Designing a minibinder for an alpha-D-phosphohexomutase C-terminal domain

The target was an alpha-D-phosphohexomutase C-terminal domain-containing protein from Bacteroidota, possibly just one domain of it: MSKQKIELTPDIDTDAILQKVIKRFSGEQITDIDGVKIDFSDKWVHLRKSNTEPIIRIYSEAKSQEEAEEVGKQIIDIVKELK

The starting design was a minibinder of 94 residues: SNLHPDSALFRQALAKIRRLPDTPEGRAARRLGETAKRGATVEEVERLVVAAARAAKAAGSPRAFNLIYELVVTLPDDDVVDRFIDEINAIRNQ

Structure prediction before any mutation:
């Protein structure tokens, strides 16, 4: 599993970012309670806001560590564009 | 202190774990999931995470690892989640 994070400034609305992620990935299976879980066919990504720091934690699981890191990076790049 | 997971994502992961076959790795994952649901201590849950990861490794089961990860990322404490994922990764990469 890959563990990554996106650091935000305290003035950024983390919930608004997560709602944009939900809209962007609306063609996938999404569970959006207590963060956002995106289920692809053979991999998944879980985005979770921190209650104590201005960060979004990104947990990615795939068939391999390399694929997990790649999908996590793709999600990070998209989230950075949505800010 | 005790973990008290009660999210929709935790319940979804537990439901998938409950459907695992009656294998050593399936039983270990179910024991982890049922114990976490009960509100056990971090220490108790940690032992069961390690046991479940070891059973998944011994079985060569990507499915068992996937469900253990899916459950662990739903736990309510960020530091606990980070530590447990590091432990599972370490066992998987042995």
């Amino acid at each position: 599993m890959s563990k990554q994070k996106i650091e935000l400034t305290p003035d950024i609305d983390t919930d608004a970012i997560l709602q944009k992620v939900i809209k962007r990935f609306s063609g996938e299976q999404i569970t959006d309670i207590d963060g956002v879980k995106i289920d692809f066919s053979d991999k998944w990504v879980h985005l979770r806001k921190s209650n104590t720091e201005p960060i979004i934690r990104i947990y990615s699981e795939a068939k391999s560590q390399e694929e997990a890191e790649e999908v996590g990076k793709q999600i990070i790049d998209i989230v950075k564009e949505l800010k | 202190s005790n973990l008290h997971p009660d999210s929709a994502l935790f319940r979804q992961a537990l439901a998938k774990i409950r459907r695992l076959p009656d294998t050593p790795e399936g039983r270990a994952a179910r024991r982890l999931g049922e114990t976490a649901k009960r509100g056990a201590t971090v220490e108790e849950v940690e032992r069961l995470v390690v046991a479940a990861a070891r059973a998944a490794k011994a079985a060569g089961s990507p499915r068992a690892f996937n469900l253990i990860y899916e459950l662990v990322v739903t736990l309510p404490d960020d530091d606990v989640v980070d530590r447990f994922i590091d432990e599972i990764n370490a066992i998987r990469n042995q």

The site covered several of the target's strands and nearby loops. The binder's first helix lay by target T31, I33 and K37, its fourth crossed M1, W44 and H46, and its fifth reached K3, R57 and Y59. Every structure and outcome here reflects a computer prediction of that interface, with nothing measured in a lab.

The first trial changed V to E at position 73, in the fourth helix. The valine rested against target M1, W44, H46 and Y59, and its backbone hydrogen-bonded to R48. The predicted effect on affinity was severely detrimental. No reliable bound arrangement emerged, so there were no new contacts to inspect. A likely cause was the cost of burying a negative charge among largely nonpolar side chains.

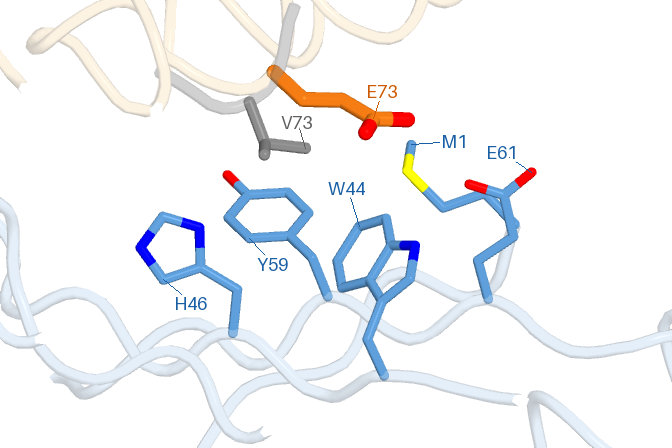
V to E at position 73, with the old side chain in gray, the new one in orange, and target M1, W44, H46, Y59 and E61 in blue. These views use one predicted model apiece and draw its polar contacts as dashes; the text follows the consensus of the predictions, so the two can differ.

The second trial combined L to M at position 9 with I to V at position 85. The leucine, in the first helix, touched target T31 and K37, while the isoleucine, in the fifth, touched M1, K3 and Y59. Together they helped predicted binding, and the pair was carried forward. Binder M9 lay against target T31, D32, G35, V36 and H46, and the valine kept the isoleucine's partners. Either the flexible methionine or the smaller valine could have improved the fit.

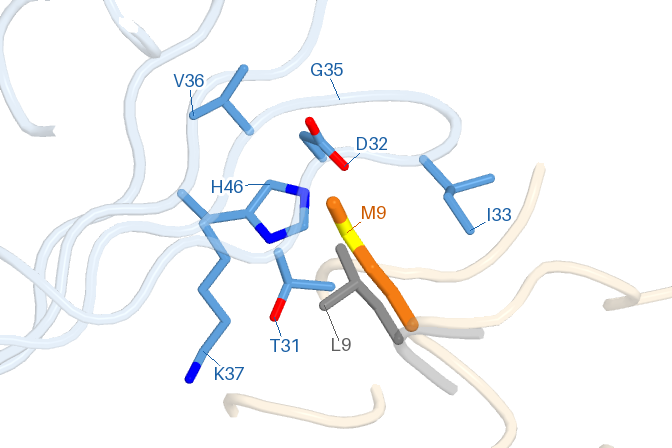
L to M at position 9, near target T31, D32, G35, V36 and H46.

Next came V to A at position 73, where the valine still met target M1, W44, H46 and Y59. The thing to know about this substitution is that it weakened the modelled interaction. Alanine kept the backbone bond to R48, but of those four neighbors it touched only H46. A single methyl group was probably too little to fill the space.

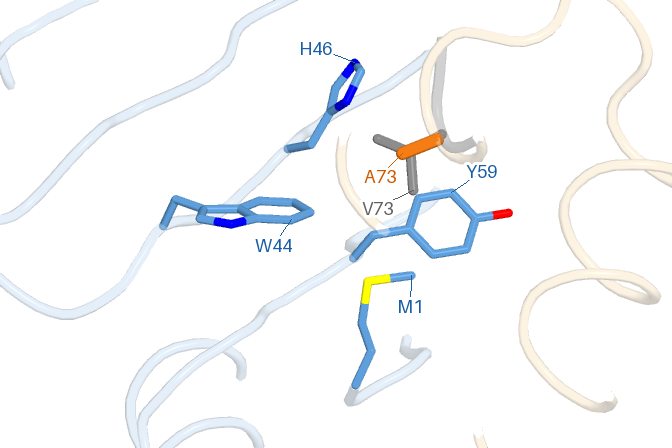
V to A at position 73, with target M1, W44, H46 and Y59.

The fourth trial paired N to S at position 66 with D to K at position 79. The asparagine, in the fourth helix, hydrogen-bonded to target W44, and the aspartate, in the fifth, had no consistent partner. The expected effect on affinity was beneficial, making this the best design so far. Serine kept the W44 bond, and lysine grazed target T52 and E53. Binder P76 gained a backbone hydrogen bond to target N51, and binder D78 recovered a salt bridge to R57 lost in the second trial. A positive charge near E53 may have helped, but neither substitution was tested alone.

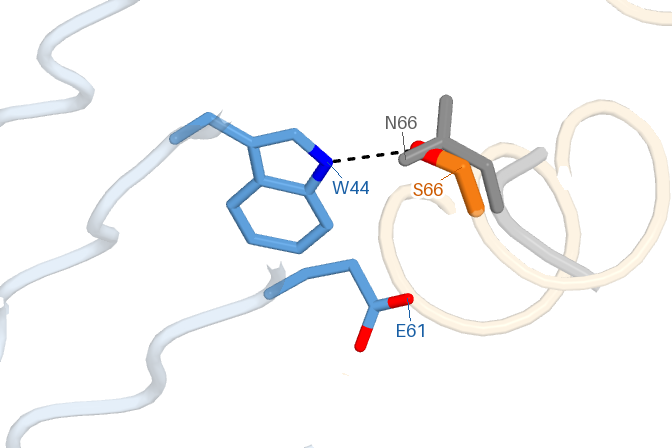
N to S at position 66, beside target W44 and E61.

The fifth trial made E to L at position 70 and N to Q at position 89. The glutamate leaned on target K37 and W44 and formed a salt bridge with K37, while the asparagine hydrogen-bonded to the backbone of target M1. This pair badly hurt predicted binding. Leucine kept both neighbors but could not form the salt bridge. Glutamine kept the M1 bond and added one to target Q65, while binder S7 and A8 lost hydrogen bonds to target D34. Leaving K37 without its countercharge was a plausible cause, though the glutamine could have contributed.

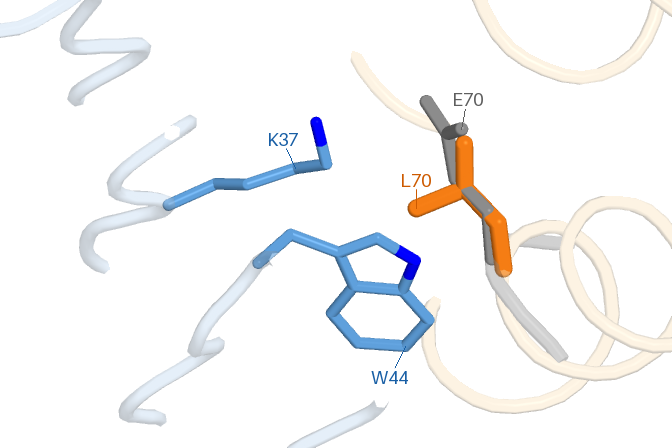
E to L at position 70, with target K37 and W44.

Then came Y to F at position 69, in the fourth helix. The tyrosine sat against target M1, W44 and E61 and hydrogen-bonded to the M1 backbone. The substitution weakened the computed interaction. Phenylalanine kept the same neighbors but lost that bond, and binder A8 lost its backbone bond to target D34. The tyrosine's hydroxyl seemed to offer something that the ring alone did not.

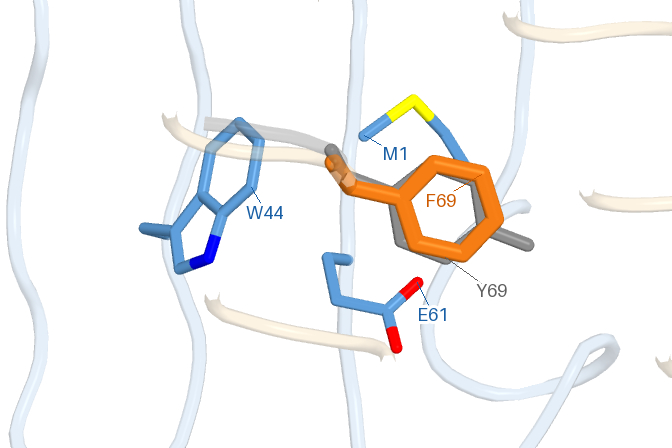
Y to F at position 69, among target M1, W44 and E61.

The seventh trial changed E to R at position 87, a fifth-helix residue with no lasting target contact. Essentially no effect on affinity was expected, and the glutamate stayed. Arginine found no partner either, which probably explains why reversing the charge mattered so little.

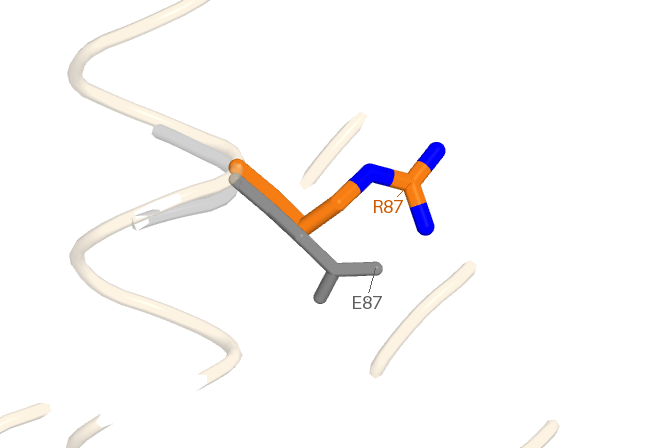
E to R at position 87, with no target residue close enough to draw.

The eighth trial changed V to Y at position 85, where the valine touched target M1, K3 and Y59. It hurt predicted binding. Yet the tyrosine kept those partners, reached target S2, and hydrogen-bonded to the backbones of M1, S2 and S60. Elsewhere, binder V73 lost touch with target M1, and binder A8 and M9 lost contacts with D34. The large ring may have made its new contacts by nudging the rest of the binder out of place.

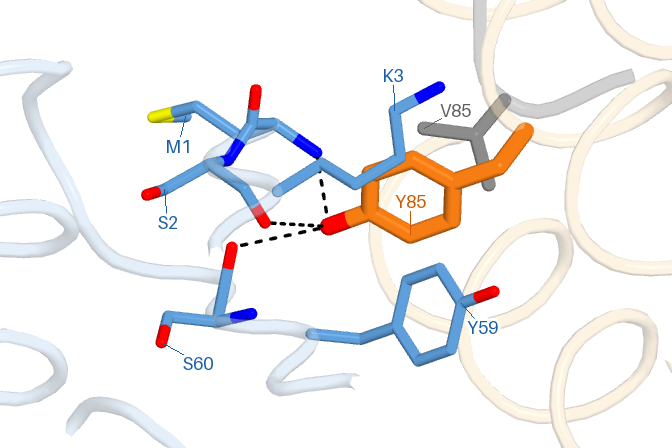
V to Y at position 85, with target M1, S2, K3, Y59 and S60.

The ninth trial made Y to W at position 69, replacing the ring that lay against target M1, W44 and E61. The thing to know here is that the modelled interaction became much weaker. Tryptophan touched the same residues without the hydrogen bond to M1, and the backbone bonds from binder A8 to target D34 and binder P76 to target N51 disappeared. The bulkier ring probably suited this spot poorly.

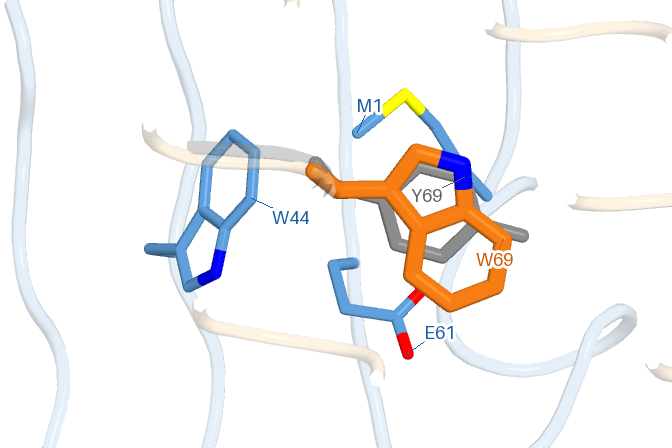
Y to W at position 69, beside target M1, W44 and E61.

The tenth trial joined K to E at position 79 with V to W at position 85. The lysine had brushed target T52 and E53, and the valine had met M1, K3 and Y59. The predicted effect on affinity was detrimental. Glutamate made no stable contact, while tryptophan added target S2, W44 and S60 and a hydrogen bond to the M1 backbone. As with tyrosine here, binder V73 lost M1 and contacts with target D34 thinned. That suggested crowding again, although the charge reversal may have shared the blame.

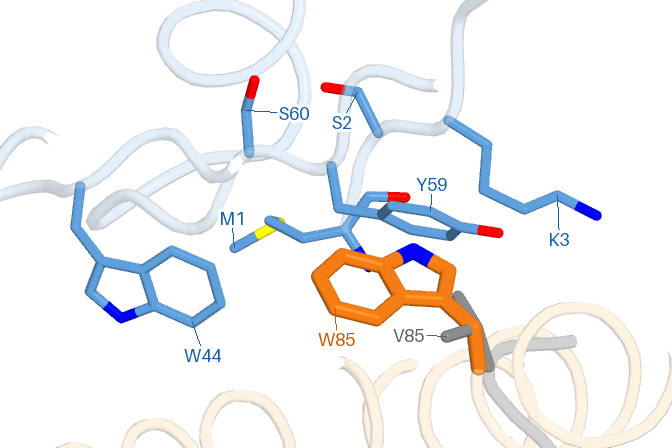
V to W at position 85, with target M1, S2, K3, W44, Y59 and S60.

Next were A to S at position 8 and V to T at position 73. The alanine touched target I33 and made a backbone bond to D34, and the valine met M1, W44, H46 and Y59. Predicted binding hardly changed, and neither was kept. Serine preserved the alanine's contacts. Threonine held on to M1, Y59 and the backbone bond to R48, lost W44, and hydrogen-bonded to H46. Its valine-like shape may explain why it was tolerated where alanine and glutamate were not.

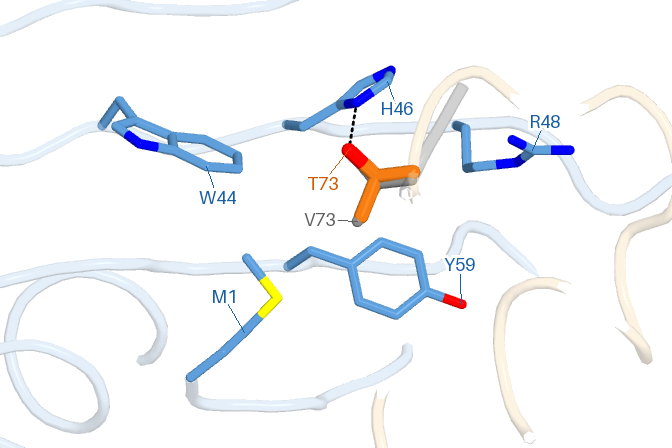
V to T at position 73, near target M1, W44, H46, R48 and Y59.

The twelfth trial made M to L at position 9, restoring the starting residue. By then the methionine touched target T31, D34, G35, V36 and K37. This left the predicted strength of the interaction about the same, so methionine stayed. Leucine met T31, K37 and H46, and hydrogen bonds to target D34 and N51 were lost elsewhere, so similar losses may not explain the earlier setbacks. The result also hinted that the second trial's gain owed more to binder V85, though the design had changed since.

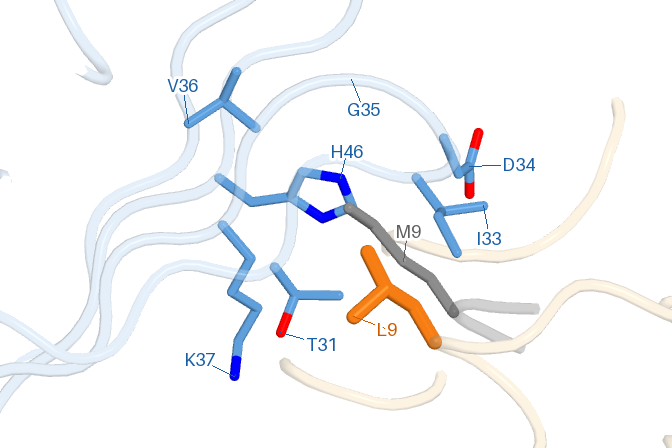
M to L at position 9, with target T31, D34, G35, V36, K37 and H46.

The thirteenth trial changed Q to L at position 12, where the glutamine in the first helix only skimmed target T31 and I33. The computed effect on affinity was beneficial, giving a new best design so far. Leucine touched the same pair just as lightly. Binder M9 gained target I33 while losing G35 and V36, and binder V85 lost Y59. A nonpolar neighbor may have suited I33, but the contacts did not clearly explain the gain.

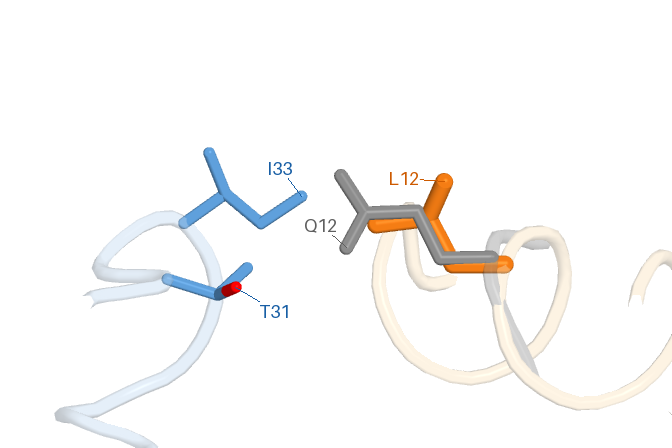
Q to L at position 12, beside target T31 and I33.

Then came N to R at position 89, replacing the fifth-helix asparagine that hydrogen-bonded to the backbone of target M1. It hurt modelled binding. Arginine kept that bond but brought a positive charge close to target K3, and binder D82 lost its backbone bond to that lysine. Repulsion between like charges was the likely reason.

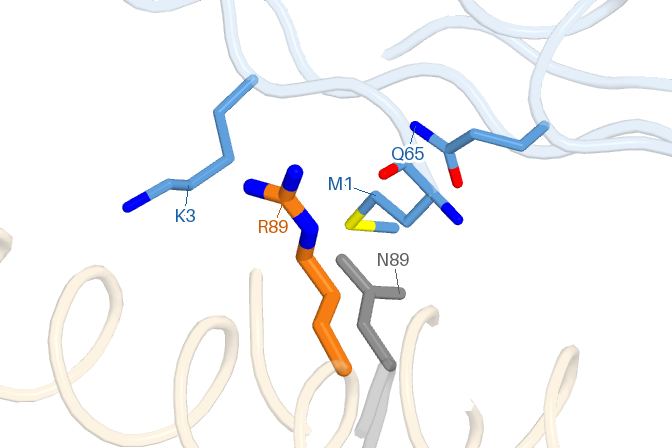
N to R at position 89, with target M1, K3 and Q65.

The fifteenth trial combined Y to R at position 69 with D to Q at position 86. The tyrosine lay against target M1, W44 and E61, now without its hydrogen bond, and the aspartate formed a salt bridge with target K3. The pair greatly weakened the predicted interaction. The binder could not be placed with confidence, so no new contacts could be read. Losing the aromatic packing, the charge pair or both may have been responsible.

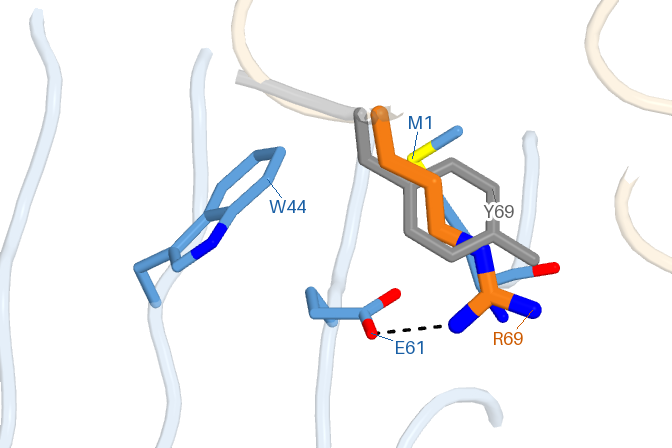
Y to R at position 69, with target M1, W44 and E61.

The sixteenth trial changed V to I at position 81, where the valine in the fifth helix rested on target Y59. The expected effect on affinity was beneficial, and the substitution was kept. Isoleucine had the same partner, so the contacts alone did not explain the result. Its extra carbon may have fitted more snugly against the ring.

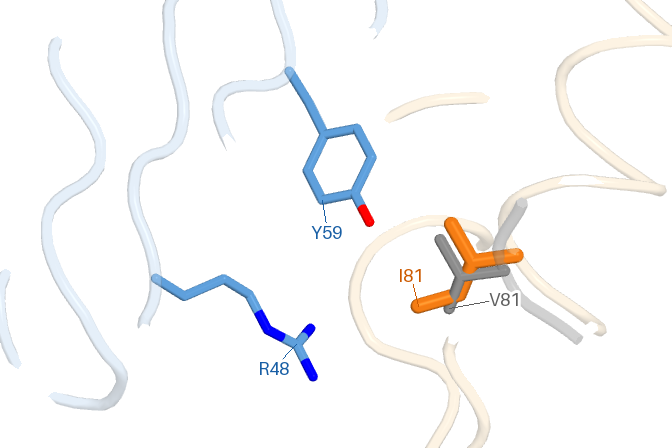
V to I at position 81, near target R48 and Y59.

That trial produced the best design overall, predicted to bind far better than the start: SNLHPDSAMFRLALAKIRRLPDTPEGRAARRLGETAKRGATVEEVERLVVAAARAAKAAGSPRAFSLIYELVVTLPDDKVIDRFVDEINAIRNQ

It carried L to M at position 9, Q to L at position 12, N to S at position 66, D to K at position 79, V to I at position 81 and I to V at position 85.

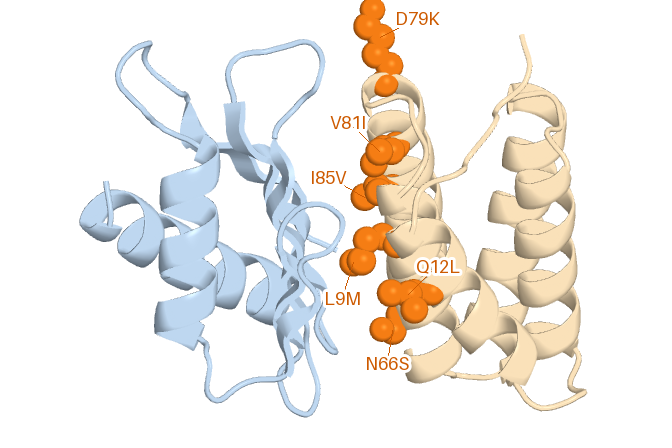
The whole final complex, with the target in pale blue, the binder in pale orange, and side chains that differ from the start as orange spheres.

For this target, the predictions favored a closely fitted, mostly nonpolar center over M1, W44 and Y59. On the binder, that meant tyrosine at position 69, a small branched residue at 73, isoleucine at 81 and a compact valine at 85. Near target T31 and I33, they favored leucine at position 12 and accepted methionine or leucine at 9.

Around that center, the favored design matched charges: binder E70 with target K37, D78 with R57, D82 and D86 with K3, and R92 with E61. Binder S66 and N89 supplied hydrogen bonds, though S66 was only shown to help alongside K79. The predictions argued against a negative charge or a tiny side chain at 73, any tested replacement at 69, large rings at 85, positive charge near target K3 and, less certainly, giving up the salt bridges at 70 and 86. Fit appeared to matter more than simply touching more of the target.